Supplementary Note: Stepwise residue replacements in a minibinder against a ribbon-helix-helix CopG family protein

Target, ribbon-helix-helix CopG family protein from Acidobacteriaceae: MQSGNITSAHLPQRLRGRVARTRSIGTKLTPDEERKIVAAAEEDGKAPSEWAREILLRAAVHRNSEEMERHIFTELVGLQMLLMNTLEPVLCGERLTREEAATKFRQVQKGKAAQAQELLNRRAEAKEN
Starting minibinder, 63 residues: MKKSIKKSTLEILKDSSKQLDYLERLAAKTDKLSPSEKRKAEKALRALLKIAAFAKKFIKSSN

Co-folded model of the target and the binder:
Amino acid sequence: MQSGNITSAHLPQRLRGRVARTRSIGTKLTPDEERKIVAAAEEDGKAPSEWAREILLRAAVHRNSEEMERHIFTELVGLQMLLMNTLEPVLCGERLTREEAATKFRQVQKGKAAQAQELLNRRAEAKEN
Amino acid sequence: MKKSIKKSTLEILKDSSKQLDYLERLAAKTDKLSPSEKRKAEKALRALLKIAAFAKKFIKSSN
């Protein structure tokens, strides 16, 4: 929200805060599945179709959020690998030419995704115990 | 399953923060850099530690 007032001059009044819903997605349910969904919707005070819409949208947004979190983590792992490959040796008295530093950078860019995935797999296995 | 991935990601960020803390301590005590170079390294490492802490908070709050 910019200045806190959305002008309604170019939108019909009944659509100012809402976008029309014109599409649907269907699935078949057993009677037991339907009863569970209807009961859950009633617990939330919502019609079954509205409840289902909110659940589906939440699941879709959550999936995208997980991919972004993984990407951010992968970039952080890459930065840390670069610091350990470049800065730690210099702090310990090693010398790096510009060419050697560039090679280390390329190696990190090639390997950061695999390293991040390996770390995630290893941590997940250890924590499930 | 999604909760397992989130928990594992938080642990990786914790390990990364430990590695950054190690590098910050090494930068503070090294005699292999000029004072100006040490200051730049410490500033960069401190900034990365803040980013890691923010990422941990963001992931915890994404539930």

The target sequence may represent one domain of the full protein. Proteins of this family are typically DNA-binding regulators of transcription. The site considered here was almost entirely helical. Nonpolar target side chains, among them Ile72, Phe73, Leu76, Val77, Leu83, Leu87 and Leu91, formed its greasy center. Charged target residues lay among and around them: Glu66, Glu69 and Glu88 were acidic, whereas Arg70, Arg123 and Lys127 were basic. A binder therefore had to offer nonpolar surface and suitably placed polar groups together.

Every structure was computed, and every statement about binding was a prediction read from a modelled interface, not a measurement. The starting minibinder had no reliably modelled placement on the target, so its contacts could not be described. It served as the first reference. Each step applied one or two replacements to the reference, which changed only when a variant was predicted to be better.

Step 1. Introducing Ile12 to Lys, in helix 1 of the binder, was predicted to lower binding to the target. The reference was therefore unchanged. Neither the isoleucine nor the lysine version gave a dependable arrangement, so no contact could be compared. The replacement exchanged a nonpolar side chain for a positively charged one, which may have suited a largely greasy site poorly, but this remained an inference from chemistry alone.

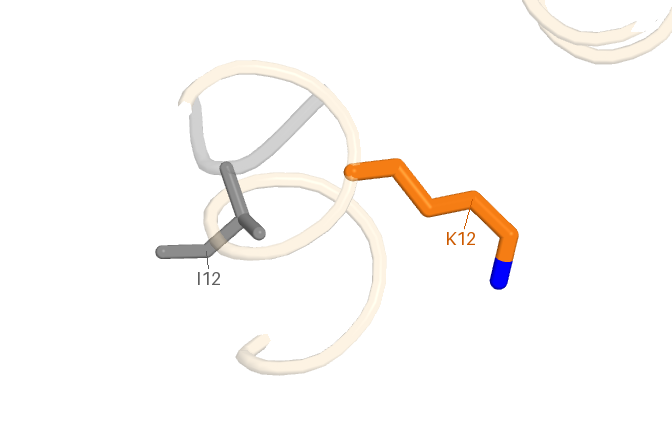
Close-up of binder Ile12 to Lys, with the old side chain in gray and the new one in orange, the old binder being laid onto the new pose; target residues would appear in blue, but none was close enough to be drawn. Here and below, any dashes link polar atoms that lie close in one sampled model; the text follows the consensus of the predictions, so the two can differ.

Step 2. As a result of Ile5 to Val and Asp15 to Phe, both in helix 1 of the binder, predicted affinity toward the target was neither gained nor lost. The pair was not carried forward. The first replacement trimmed a nonpolar side chain, and the second turned an acidic residue into a large aromatic one. No trustworthy pose existed before or after, so the contacts could not show whether both changes were harmless or whether one offset the other.

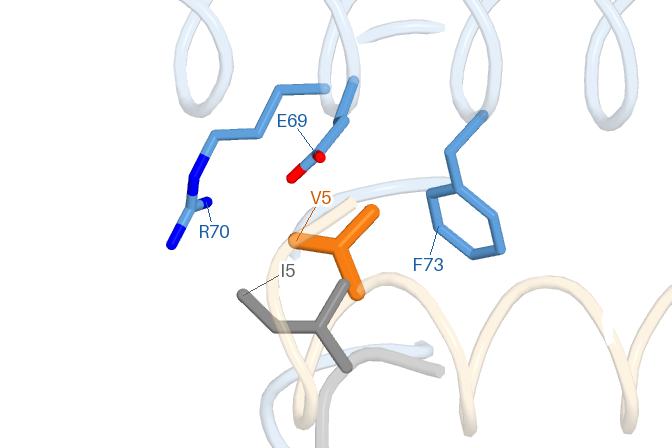
Close-up of binder Ile5 to Val, the old binder laid onto the new pose, with target residues Glu69, Arg70 and Phe73.

Step 3. In terms of binding the target, Thr9 to Ser and Ser16 to Arg, again in helix 1, presumably made the binder inferior to the reference, which stayed in place. Thr9 to Ser kept a hydroxyl group but removed a methyl group, while Ser16 to Arg added length and positive charge. The interface remained unresolved in both versions. The predicted loss thus belonged to the pair, and neither member could be singled out.

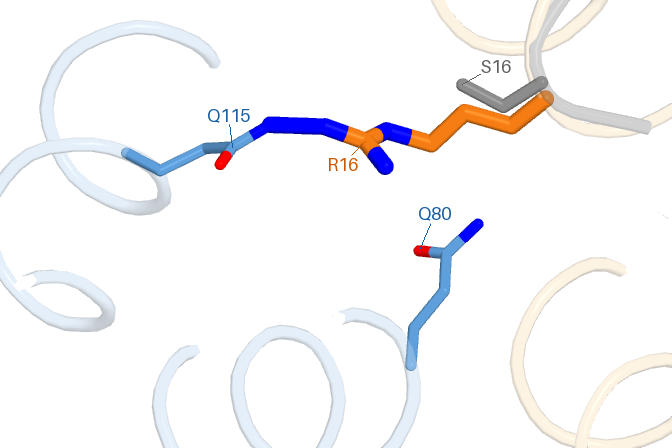
Close-up of binder Ser16 to Arg, the old binder laid onto the new pose, with target residues Gln80 and Gln115.

Step 4. The combined Ile5 to Met and Ser8 to Asn substitution was predicted to enhance affinity for the target, and both replacements were carried into the new reference. With them, contacts at these helix 1 positions could be read for the first time. Met5 lay against target Glu69, Phe73 and Leu120, and Asn8 met Phe73 and Leu120. Methionine's long, nonpolar side chain plausibly suited Phe73 and Leu120, but the two changes arrived together and the gain could not be divided between them.

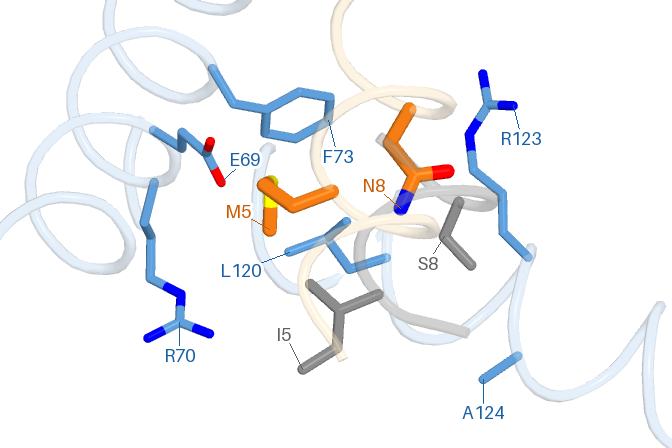
Close-up of binder Ile5 to Met and Ser8 to Asn, with target residues Glu69, Arg70, Phe73, Leu120, Arg123 and Ala124.

Step 5. Substitution set Ala55 to Thr, in helix 2; predicted standing against the reference: it outperformed it. Thr55 was retained. Alanine had made no lasting contact with the target, and threonine only grazed Ile72. Other changes appeared in helix 1: Met5 now also touched Arg70, Lys6 lay against Glu69, and the Thr9 side chain formed a hydrogen bond to the backbone of Glu69. The improvement may have reflected this better-engaged helix 1 more than the slight new touch at Ile72, though the model did not show how the two were linked.

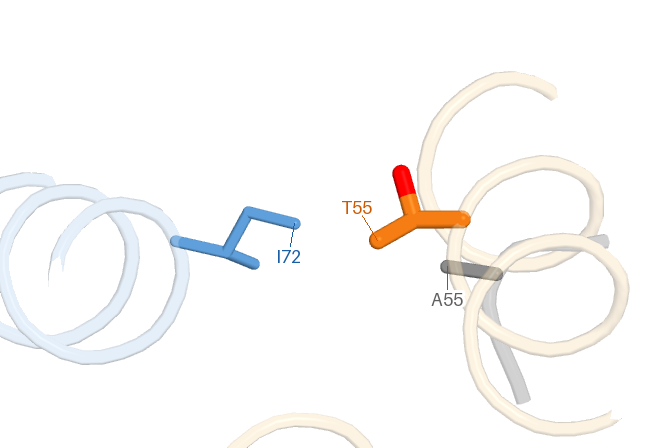
Close-up of binder Ala55 to Thr, with target residue Ile72.

Step 6. With Lys2 to Gln and Leu26 to Met introduced, the predicted verdict for binding was impairment, and the reference was kept. Lys2, in the N-terminal loop, had no settled target contact, and neither did its glutamine replacement. In helix 1, Leu26 had rested on Leu91, whereas Met26 reached Glu88, Leu91 and Cys92. The contacts therefore did not explain the loss: the methionine touched more of the target, yet the pair was predicted to bind less well.

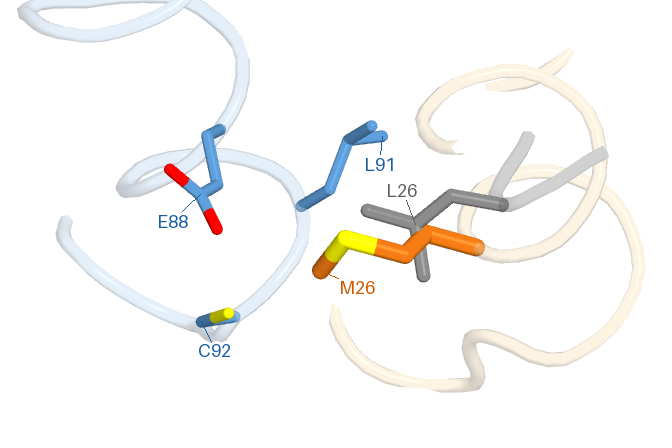
Close-up of binder Leu26 to Met, with target residues Glu88, Leu91 and Cys92.

Step 7. Introducing Ile12 to Leu and Leu13 to Ile was predicted to leave binding to the target intact, and the reference was not altered. Ile12 had packed against Phe73, Leu76, Val77 and Gln80; Leu12 kept the three nonpolar neighbors but lost Gln80. Residue 13 stayed against Leu76 in either form. Both exchanges preserved nonpolar character and size, which was consistent with the unchanged outcome. Even so, Thr9 lost its hydrogen bond to the Glu69 backbone and its packing on Ile72 and Phe73, and the contacts did not show why this carried no predicted penalty.

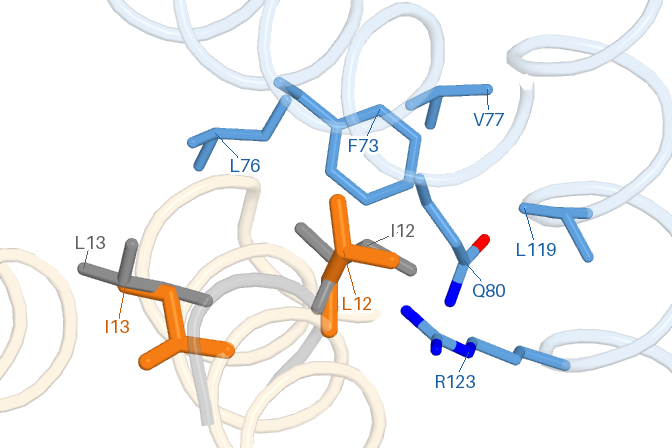
Close-up of binder Ile12 to Leu and Leu13 to Ile, with target residues Phe73, Leu76, Val77, Gln80, Leu119 and Arg123.

Step 8. As a result of Thr9 to Ser, now tested alone, predicted affinity toward the target was lost by a large margin. Thr9 remained in the reference. Its side chain had hydrogen-bonded to the backbone of Glu69 and had packed on Ile72 and Phe73. Serine retained the hydroxyl group, but the modelled placement was no longer reliable. The missing methyl group was therefore the likeliest cause, since it was the only part of the side chain removed.

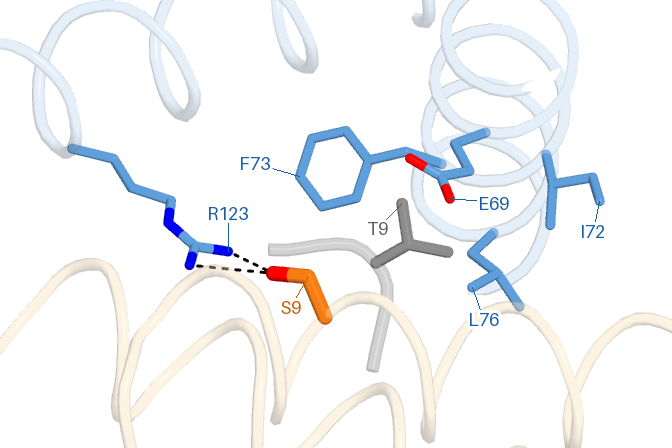
Close-up of binder Thr9 to Ser, with target residues Glu69, Ile72, Phe73, Leu76 and Arg123.

Step 9. In terms of binding the target, Lys7 to Leu and Lys32 to Glu presumably made the binder far inferior to the reference, which was retained. Lys7, in helix 1, had no steady partner on the target. Lys32, in the loop after that helix, had packed on Cys92 and Gly93, and its backbone had hydrogen-bonded to Arg95. The double variant had no dependable interface. Both replacements removed a positive charge, which may have contributed, but the effects of the two positions could not be separated.

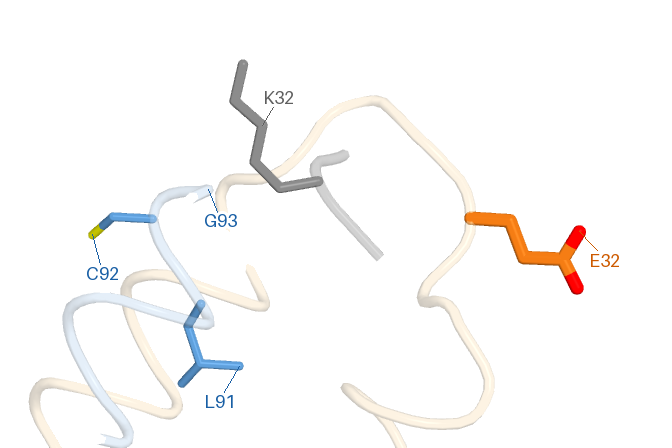
Close-up of binder Lys32 to Glu, the variant laid onto the earlier design's pose, with target residues Leu91, Cys92 and Gly93.

Step 10. The combined Lys2 to Phe and Tyr22 to Thr substitution was predicted to reduce affinity for the target greatly, so neither change was adopted. Lys2 had lacked a stable target contact. Tyr22, in helix 1, had both hydrogen-bonded to Glu88 and packed against it. Threonine was smaller and had no aromatic ring, so the loss of that broad contact offered a plausible explanation. The accompanying phenylalanine at position 2 kept the assignment uncertain.

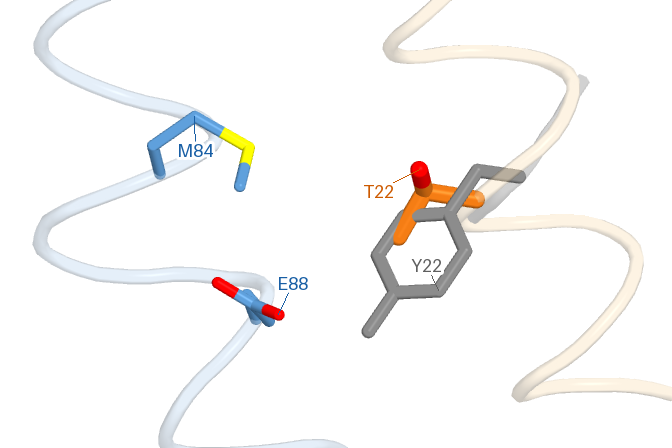
Close-up of binder Tyr22 to Thr, the variant laid onto the earlier design's pose, with target residues Met84 and Glu88.

Step 11. Substitution set Leu23 to Phe and Leu45 to Tyr; predicted standing against the reference: it underperformed it by a wide margin. Both leucines were kept. Leu23, in helix 1, had packed on Leu83, Glu88 and Leu91, while Leu45, in helix 2, had packed on Leu87. Each replacement put a bulkier aromatic side chain where a leucine had already fitted, and crowding was a reasonable inference. No trustworthy pose survived to show which position was responsible.

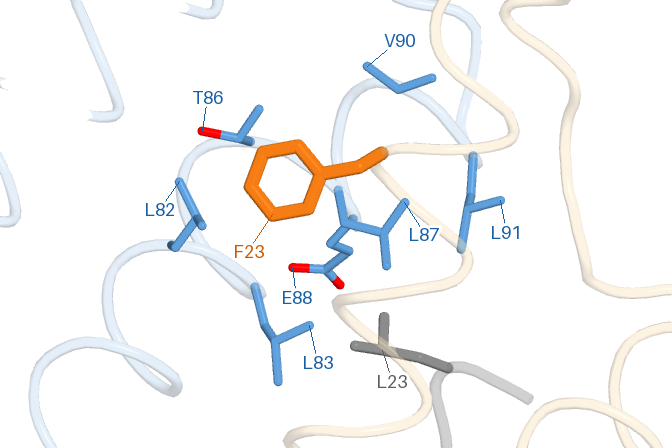
Close-up of binder Leu23 to Phe, the variant laid onto the earlier design's pose, with target residues Leu82, Leu83, Thr86, Leu87, Glu88, Val90 and Leu91.

Step 12. With Thr9 to Trp introduced, the predicted verdict for binding was severe impairment, and Thr9 again stayed in the reference. The threonine had combined a hydrogen bond to the Glu69 backbone with packing on Ile72 and Phe73. Tryptophan lacked the hydroxyl group and was much larger, and the interface was no longer confidently modelled. Size was the probable difficulty, because nonpolar neighbors alone would not have disfavored an aromatic residue.

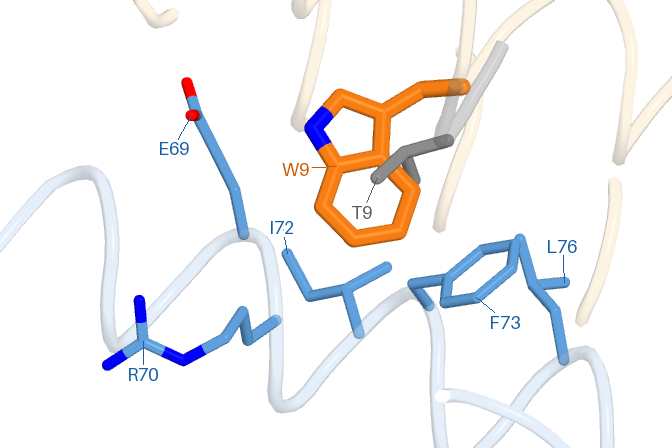
Close-up of binder Thr9 to Trp, with target residues Glu69, Arg70, Ile72, Phe73 and Leu76.

Step 13. Introducing Asp15 to Glu was predicted to raise binding to the target, and Glu15 entered the reference. This helix 1 replacement kept the negative charge and lengthened the side chain. Asp15 had made only marginal contact with Gln80 and Arg123, and Glu15 was modelled with a similarly faint touch on Gln80 alone. The listed contacts therefore did not account for the gain. An acidic side chain near the basic Arg123 was chemically sensible, but that was equally true of the aspartate.

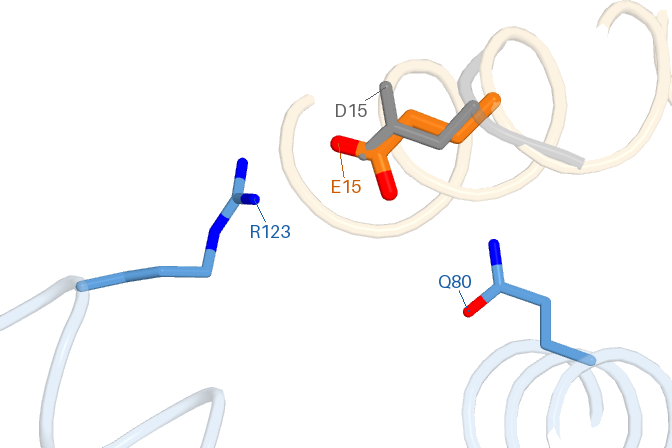
Close-up of binder Asp15 to Glu, with target residues Gln80 and Arg123.

Step 14. As a result of Leu26 to Ala, predicted affinity toward the target was lost, and the loss was large. Leu26 was retained. Leucine had packed on Leu91, whereas the much shorter alanine scarcely reached it. Met5, at the other end of helix 1, also gave up its contact with Glu66. The reduction in nonpolar surface against Leu91 was the simplest explanation.

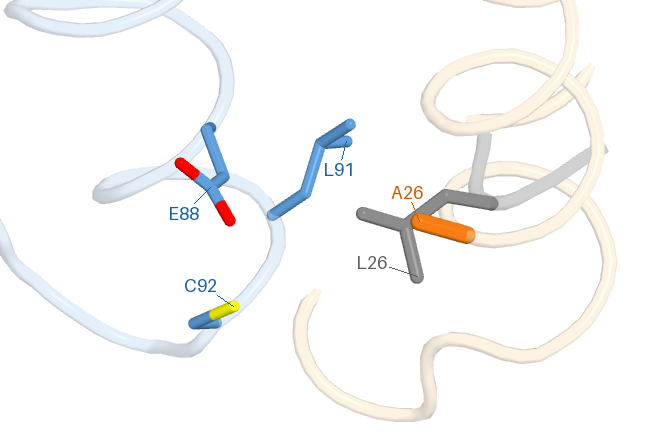
Close-up of binder Leu26 to Ala, with target residues Glu88, Leu91 and Cys92.

Step 15. In terms of binding the target, Met1 to Ser presumably made the binder far inferior to the reference, and Met1 was kept. The methionine, in the N-terminal loop, had only brushed Glu66. Serine was shorter and more polar, and its variant had no reliable placement. So slight a contact did not explain so large a predicted drop.

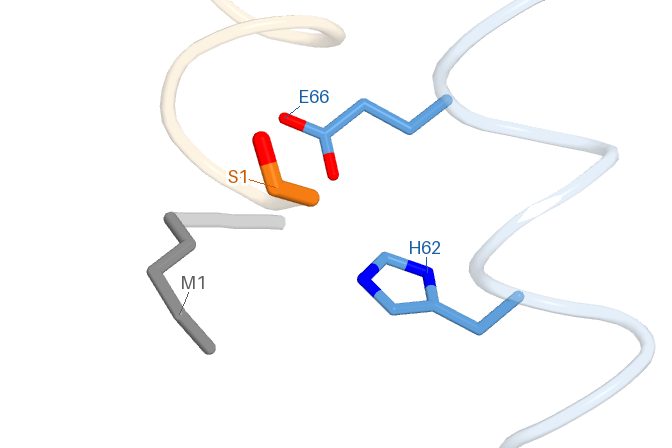
Close-up of binder Met1 to Ser, the variant laid onto the earlier design's pose, with target residues His62 and Glu66.

Step 16. The combined Leu13 to Ala and Gln19 to Leu substitution was predicted to enhance affinity for the target, and both replacements were adopted. At position 13, packing on Leu76 shrank to a marginal touch. At position 19, glutamine had met Gln80 and Met84, and leucine met those two as well as Leu83. The added nonpolar contact at Leu83 may have outweighed the reduction at Leu76, although the changes were not tested apart. Lys3 also came close to Arg123, an unfavorable pairing of like charges.

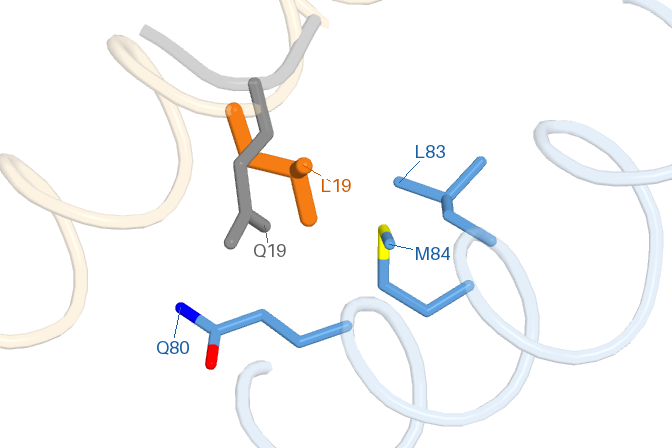
Close-up of binder Gln19 to Leu, with target residues Gln80, Leu83 and Met84.

The variant from step 16 was the best design overall. It carried Met5, Asn8, Ala13, Glu15, Leu19 and Thr55, and it was predicted to bind far better than the starting minibinder, with a confidently modelled interface.

Final design: MKKSMKKNTLEIAKESSKLLDYLERLAAKTDKLSPSEKRKAEKALRALLKIAAFTKKFIKSSN

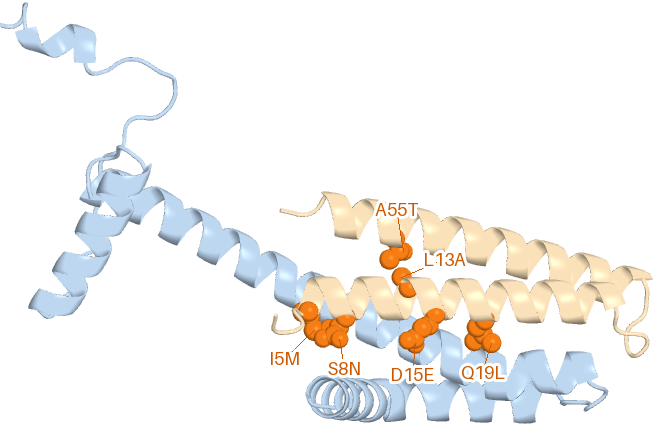
The whole final complex, with the target in pale blue, the binder in pale orange and the side chains that differ from the start shown as orange spheres.

What this target wanted from a binder, as far as the predictions showed, was a long nonpolar stripe along helix 1 with polar groups at particular points. In the final model, Met5, Ile12, Leu19, Leu20, Leu23 and Leu26 lay along target residues from Phe73 to Leu91. Helix 2 added Leu45 on Leu87, Leu48 on Leu79, and Phe58 on Met68 and Ile72. The predictions favored a nonpolar side chain at position 12, where lysine fared worse and leucine, tested with a second change, fared about the same. They favored leucine at position 26, where alanine was much worse; methionine also lost, but only in a pair. Position 13 appeared to tolerate a small residue, at least alongside Leu19.

Position 9 gave the clearest lesson. Threonine joined a hydrogen bond to the Glu69 backbone with packing on Ile72 and Phe73, and both a smaller serine and a larger tryptophan were predicted to be far worse. Tyr22, which paired with Glu88, also seemed worth keeping, although its only replacement was tested alongside another.

Near Arg123, the final model placed Glu11 and Glu15 in salt bridges, so acidic side chains were favored there. Lys3 approached the same arginine and remained a possible weakness, though no replacement was tried. Other polar contacts included the Ser16 side chain with Gln80, the Thr30 side chain with the Leu91 backbone, and the backbones of Met1 and Lys6 with Lys127 and Glu69, respectively.

The predictions advised against charge within the nonpolar stripe, against shortening Leu26, and against altering Thr9 or Met1, the last for reasons the contacts left open. They also urged caution over bulky aromatics at positions 23 and 45 and over loss of the lysines at positions 7 and 32, since those replacements failed only as pairs.